# Side-chain swaps in a nanobody directed at a HicA toxin

The target was a HicA family addiction module toxin from Micromonosporaceae, possibly a single domain of it. The site spanned a helix face, neighbouring strands with an accessible backbone edge, and adjoining loops.

Target sequence: MRRTDLIKKIHHAAVRAGTTFVLVREGGSHSIFRCGGQCIVVPRHREISEMTARGIMRDLDAVLGKDWWK

Starting nanobody sequence: EVQLVESGGGLVQPGRSLTLSCAASGFISETEMVGWYRQAPGKQRELVAAIQSGATFYADSVKGRFTISRDNAKNSIYLQMNSLRPEDTALYYCARLEFTGDDIRLVWGQGTQVTVSS

Structure prediction before any mutation:
Amino acid sequence: MRRTDLIKKIHHAAVRAGTTFVLVREGGSHSIFRCGGQCIVVPRHREISEMTARGIMRDLDAVLGKDWWK
Amino acid sequence: EVQLVESGGGLVQPGRSLTLSCAASGFISETEMVGWYRQAPGKQRELVAAIQSGATFYADSVKGRFTISRDNAKNSIYLQMNSLRPEDTALYYCARLEFTGDDIRLVWGQGTQVTVSS
């Protein structure tokens, strides 16, 4: 999936959940975000593999709700 | 074009307080992430505090000492810094996370220097 689509998806879900979604810092190959206290690492490629994207979305189930990403 | 202008930095002794201000030249939606980053000499620019839809984030190193607030009527974001330490010495930037069609970027101000020294 596209990196921007994944990040927008998380952003909109964080707004709905009433929590923050913040960019902590940019690394060389990854961006470091926090969503409601959960640290997530997003690759800086335009396309993110479906396995990586699904892993990131699953990591956020506790913060954003089970199957929040649909 | 929305511009961000930081102010309020200075040289202060340890244990003292400062308030940083960030004036935006236009409207920033309350659902946008806005916050303060800092960059100490030789280190990466890192998030210090952020506010988004009334929810706040603080880096562990500043929790209990710093408070972020937002005044929508003035298009302004503030950082109250109490109990300042030498380790807080850095160039402080106001920033917002902007979403464009195919890109996501931080939009920065010019920075304001905070120096905490005896």
């Amino acid at each position: 999936m596209r990196r921007t689509d994944l990040i927008k998806k998380i952003h909109h879900a964080a707004v709905r959940a009433g929590t923050t979604f913040v960019l902590v810092r940019e690394g060389g190959s990854h961006s470091i975000f926090r969503c409601g206290g959960q640290c997530i690492v997003v690759p800086r490629h335009r396309e993110i593999s479906e396995m990586t994207a699904r892993g990131i979305m699953r990591d956020l189930d506790a913060v954003l709700g089970k199957d929040w990403w649909k | 074009e929305v511009q961000l202008v930081e102010s309020g930095g200075g040289l202060v002794q340890p244990g003292r307080s400062l308030t940083l201000s960030c004036a935006a030249s236009g409207f920033i939606s309350e659902t946008e992430m806005v916050g303060w980053y800092r960059q100490a000499p030789g280190k990466q620019r890192e998030l210090v505090a952020a506010i988004q839809s009334g929810a706040t984030f603080y880096a562990d190193s500043v929790k209990g000492r710093f408070t972020i607030s937002r005044d929508n009527a003035k298009n302004s974001i503030y950082l109250q810094m109490n109990s300042l330490r030498p380790e807080d010495t850095a160039l402080y930037y106001c920033a917002r996370l902007e979403f464009t069609g195919d890109d996501i970027r931080l939009v920065w101000g010019q920075g304001t220097q905070v120096t905490v020294s005896s």

All structures and binding outcomes were computational estimates, and none was measured. Residues were numbered sequentially along each chain, without an antibody scheme. Every swap was made in the nanobody, on the current lead, which was initially the starting design.

## Trial 1: M33Q and F99I

M33 in CDR1 rested on target strand residue V22, and F99 in CDR3 covered target helix residues I7, K8 and H11. The swaps were expected to leave the complex about as stable, and were not kept. Q33 retained its contact and added a hydrogen bond to the target's L23 backbone, while the smaller I99 lost target I7. Gain and loss may have cancelled.

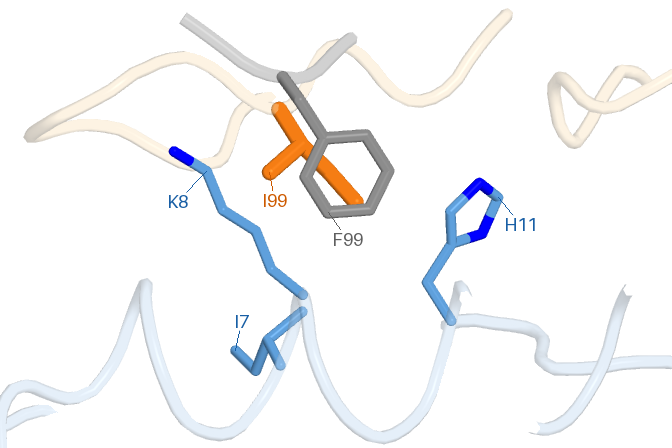
F99I beside target I7, K8 and H11, with the old side chain gray, the new one orange and target residues blue. Here and below, any dashes link polar atoms that lie close in one sampled model; some don't hold up in repeat predictions, and the text doesn't count them.

## Trial 2: T100Q and L106F

In CDR3, T100 had no lasting contact and L106 lay against target L23. The predicted outcome was little change, and the current lead stood. Q100 remained free, while F106 also reached target F33 amid other contact shifts. The ring apparently fitted without offering a clear advantage.

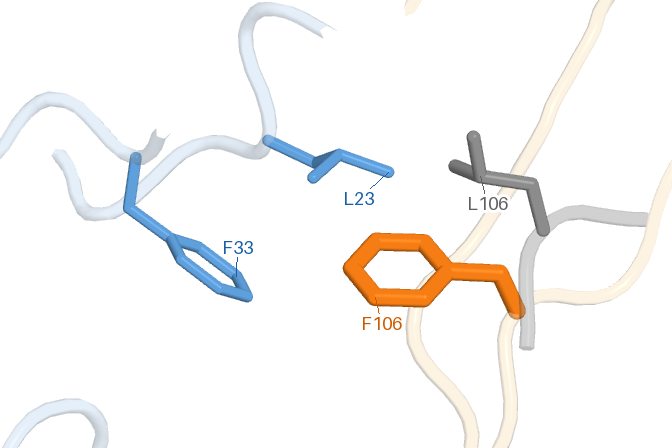
L106F beside target L23 and F33.

## Trial 3: T31Y, F57M, F99Q and I104T

T31 in CDR1 touched target V15, and F57 in CDR2 touched target V22 and R34. F99 covered the target helix, as did I104 at target T4 and I7. The set amounted to a predicted downgrade to binding. No reliable pose emerged, although making two helix-facing residues polar could have cost hydrophobic packing.

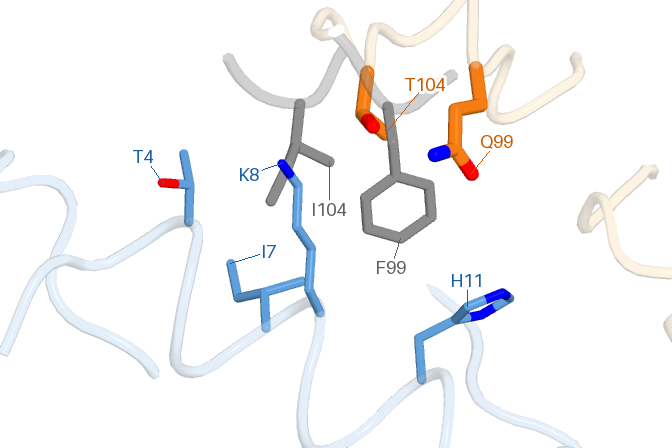
I104T and F99Q laid onto the earlier pose, with target T4, I7, K8 and H11.

## Trial 4: T31I, T56S, D102E and L106D

T31 met target V15, T56 grazed target T20, D102 formed salt bridges with target R2 and R46, and L106 met target L23. These swaps were expected to weaken the complex greatly. The binding geometry was uncertain. One plausible cost was placing D106, a carboxylate that favors water, against a target leucine.

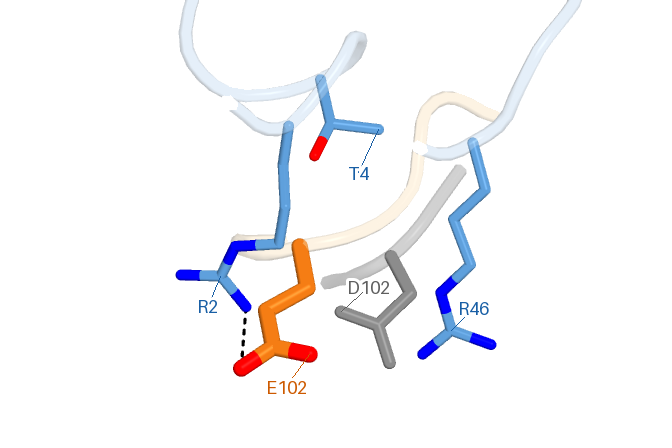
D102E beside target R2, T4 and R46.

## Trial 5: F99I and D102S

F99 lay on the target helix, and D102 paired with target R2 and R46. The computed outcome was essentially unchanged stability, so neither swap was retained. I99 again lost target I7, and S102 only brushed target T4. The lost salt bridges may have been worth little, as is common for exposed ion pairs.

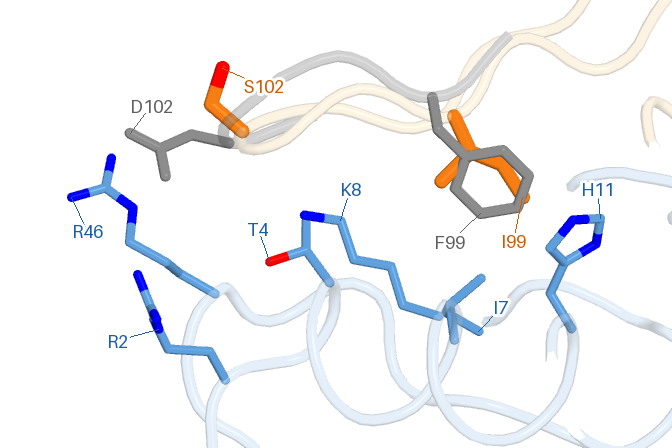
F99I and D102S with target R2, T4, I7, K8, H11 and R46.

## Trial 6: F57K, L97I, T100Y and I104K

F57 contacted target V22 and R34, L97 target L23, and I104 target T4 and I7, while T100 had no steady partner. The combination was a large downgrade to modelled binding. It could not be placed reliably, but lysines probably suited neither the nonpolar patches nor the target's nearby positive charges.

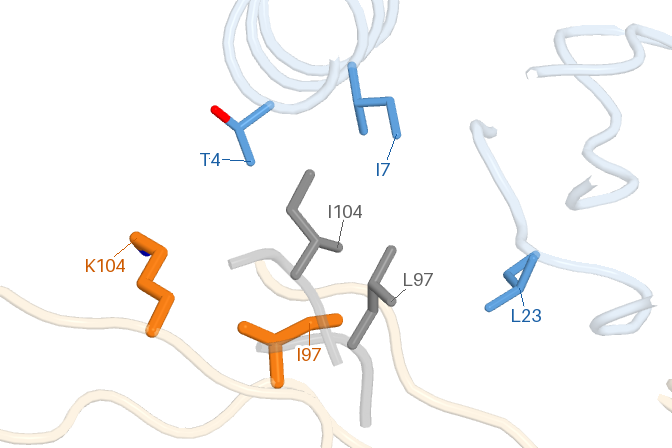
I104K and L97I laid onto the earlier pose, with target T4, I7 and L23.

## Trial 7: M33W and I104W

M33 sat on target V22, and I104 on target T4 and I7. The two tryptophans were expected to weaken the complex severely. No dependable arrangement was found, and the rigid indole rings may have been too bulky at one or both positions.

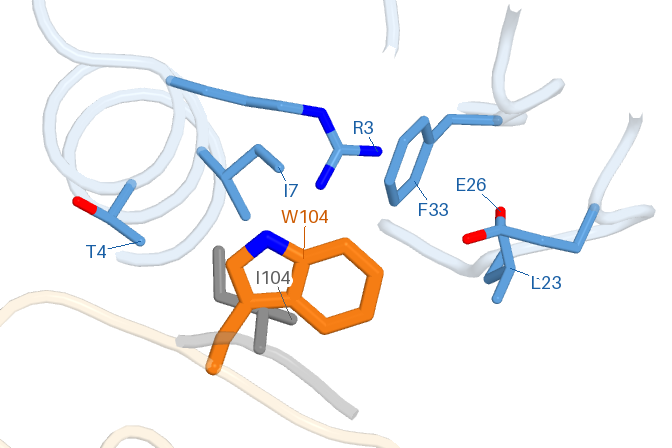
I104W among target R3, T4, I7, L23, E26 and F33.

## Trial 8: T31G and F99R

T31 touched target V15, and F99 spanned target I7, K8 and H11. The predicted outcome was strong destabilization, with no trustworthy pose. Arginine may have been repelled by target K8, while glycine left no side chain to pack farther along the helix.

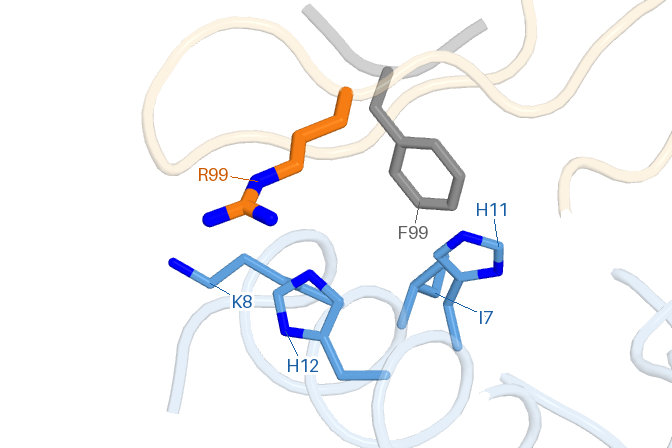
F99R beside target I7, K8, H11 and H12.

## Trial 9: G101D and I104V

In CDR3, G101 skimmed target T4 and K8, and I104 lay against target T4 and I7. The pair was an upgrade to predicted binding and became the current lead. V104 preserved both contacts with a smaller side chain, D101 lightly touched target R2 and T4, and framework Y37 gained packing against target L23. An acid near this basic region may have helped, as might the smaller valine, but their effects were not separated.

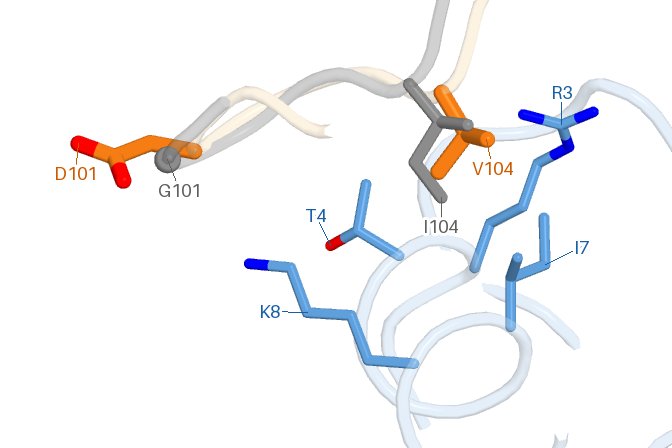
I104V and G101D with target R3, T4, I7 and K8.

## Trial 10: M33W and A55N

M33 contacted target V22, and A55 in CDR2 contacted target T19. The swaps were expected to weaken the complex substantially. W33 spread over target T20, F21 and V22, and N55 hydrogen-bonded to the target's G18 backbone. However, the nanobody's Q52, F57 and L97 lost contacts with target H11, V22 and L23, respectively. Tryptophan seemed to gain surface at its neighbours' expense, consistent with trial 7.

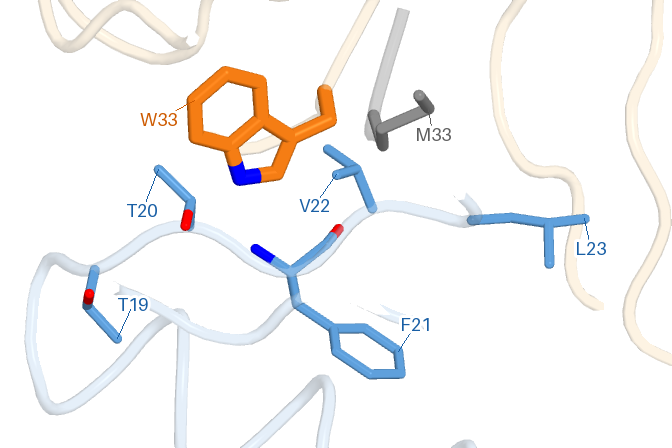
M33W beside target T19 through L23.

## Trial 11: M33Q and D103S

M33 rested on target V22, while D103 in CDR3 grazed target R3 and T4. The modelled outcome was a similarly stable complex, and the current lead remained. Q33 again bonded to the target's L23 backbone, S103 brushed target T4, and nanobody Q52 lost its packing against target T20. The added bond may only have repaid the cost of shedding water.

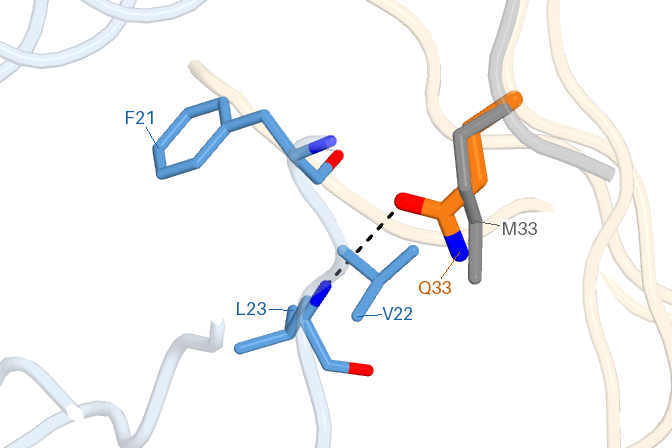
M33Q beside target F21, V22 and L23.

## Trial 12: F57Y and F99I

F57 lay against target V22 and R34, and F99 against target I7, K8 and H11. Together the swaps were a large upgrade to predicted binding, and both were carried forward. Y57 and I99 kept all those partners, while nanobody D101 gained a backbone hydrogen bond to target T4 and a salt bridge with target K8.

F99I had lost target I7 in two neutral trials before D101 and V104 arrived. The altered loop perhaps let isoleucine settle closer to the helix, although the tyrosine could also have accounted for the gain.

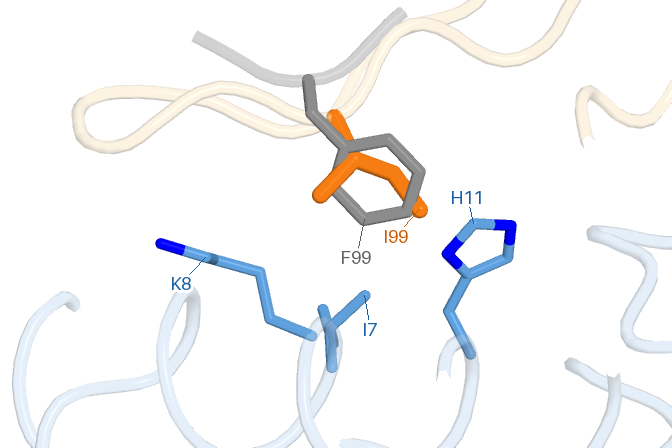
F99I beside target I7, K8 and H11.

## Trial 13: A50T and Y57R

In CDR2, A50 scarcely reached target V22, and Y57 covered target V22 and R34. The swaps were expected to weaken the complex sharply, and the pose was unresolved. Arginine may have been repelled by target R34, and branched threonine may have crowded the strand.

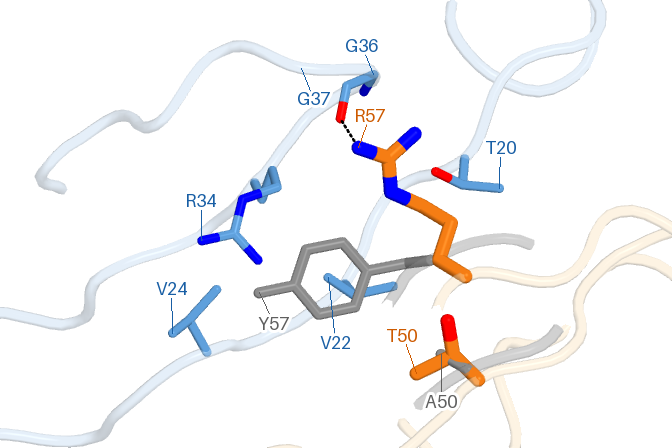
Y57R and A50T with target T20, V22, V24 and R34.

## Trial 14: M33Q, V34I, A55G and E98R

M33 touched target V22 and A55 target T19, whereas V34 in CDR1 and E98 in CDR3 had no persistent contacts. The set was an upgrade to computed binding, and all four entered the current lead. Q33 added its bond to the target's L23 backbone, G55 grazed target T20, and nanobody Q52 lost its bond to target H11. I34 and R98 made no steady contact. Since earlier M33Q variants had been neutral, the contacts did not fully explain the gain.

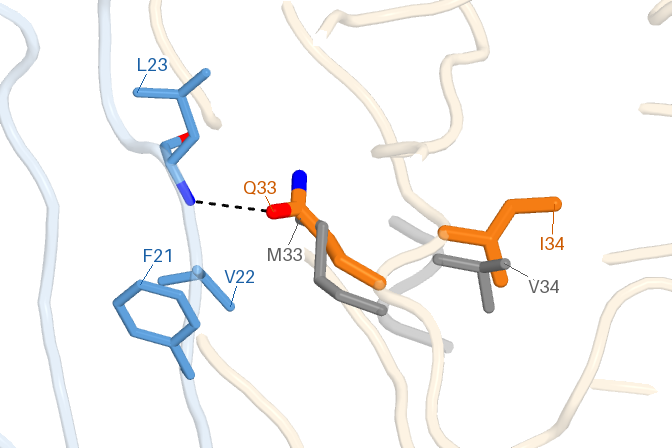
M33Q and V34I with target F21, V22 and L23.

## Trial 15: S29F and G54R

S29 in CDR1 had no steady partner, and G54 in CDR2 skimmed target G18, T19 and T20. The predicted outcome was a less stable complex. Neither new side chain engaged the target consistently, and nanobody Q52 lost its packing against target T20. Replacing glycine may have distorted the CDR2 turn.

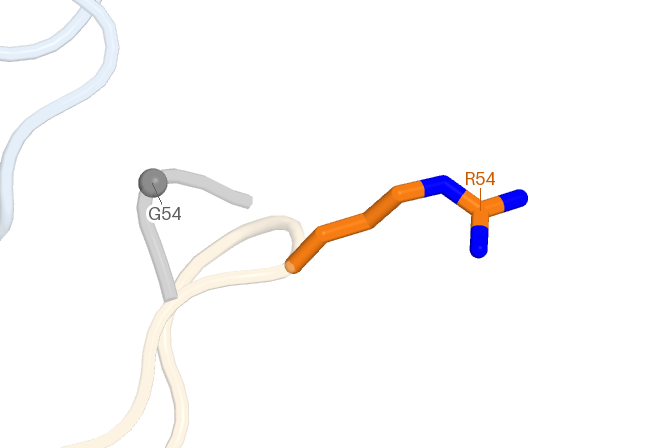
G54R with the old nanobody laid onto the new pose and no target residue near enough to draw.

## Trial 16: Q52R and D101T

Q52 touched target T20 and bonded to the target's F21 backbone. D101 made backbone hydrogen bonds to target R2 and T4 and paired with target K8. The swaps were a major downgrade to predicted binding. R52 kept the backbone bond, packed against target F21 and bonded to target H11, but T101 made only glancing contacts. Nanobody T31 and I99 also lost contacts with target H11 and I7, respectively, suggesting a looser hold on the helix.

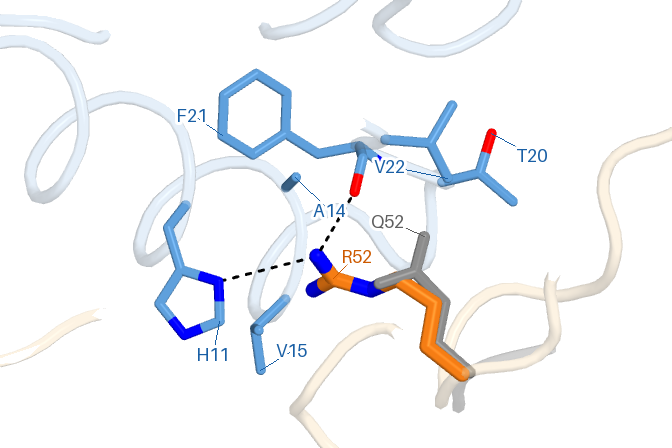
Q52R among target H11, A14, V15, T20, F21 and V22.

## Trial 17: G55A and R98E

G55 lightly touched target T20, and R98 had no stable contact. Restoring the original residues was expected to weaken the complex, so the current lead stood. A55 grazed target G18 and T20, E98 stayed unengaged, and nanobody Q52 regained target H11 but lost target T20. G55, R98 or both therefore seemed useful, perhaps through loop shape.

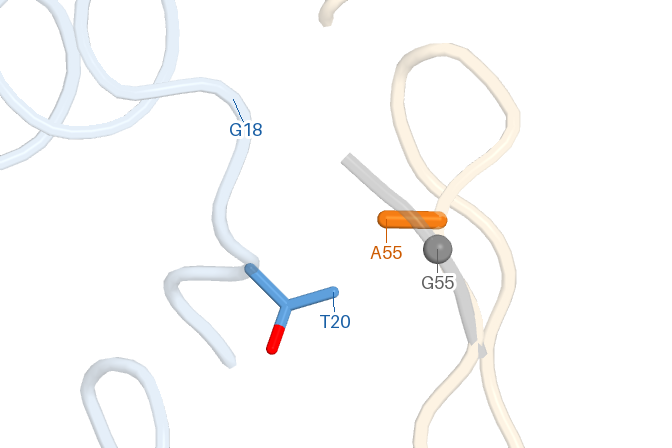
G55A beside target G18 and T20.

## The final design and what the target favored

The best design came from trial 14 and carried M33Q, V34I, A55G, F57Y, E98R, F99I, G101D and I104V. Its predicted binding was far better than the starting design's, and its interface was modelled with confidence.

Final sequence: EVQLVESGGGLVQPGRSLTLSCAASGFISETEQIGWYRQAPGKQRELVAAIQSGGTYYADSVKGRFTISRDNAKNSIYLQMNSLRPEDTALYYCARLRITDDDVRLVWGQGTQVTVSS

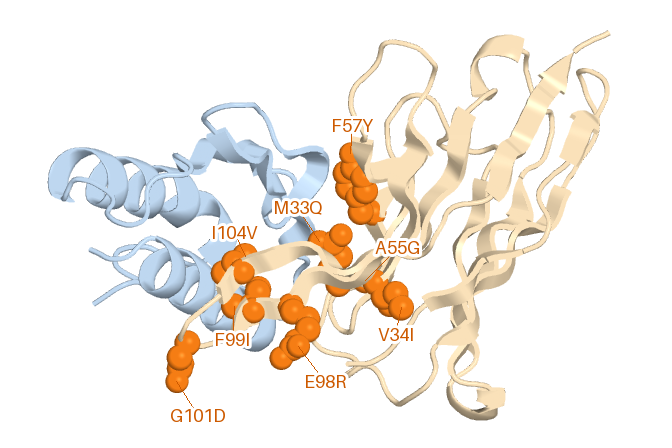
The final complex, with the target pale blue, the nanobody pale orange and side chains differing from the start as orange spheres.

Along the target's strand from F21 to V24, the predictions favored hydrogen bonds to the backbone, supplied by nanobody Q33, Q52 and the unvaried framework residues Y37 and L47. Around these bonds they favored an aromatic residue at nanobody position 57, over target V22 and R34, and hydrophobic residues at 97 and 106, against target L23.

At the target helix, the favored nanobody offered compact, branched I99 and V104, a small T31 against target V15, and an acidic D101 near target K8. It also had glycines at 54 and 55, and arginine at 98.

The predictions disfavored variants with tryptophan at nanobody position 33 or 104, positive charge at 57, 99 or 104, an acid at 106, or threonine replacing D101. Because swaps were always combined, these preferences remained inferences, but together they pointed to snug packing and well-placed polar groups over added bulk.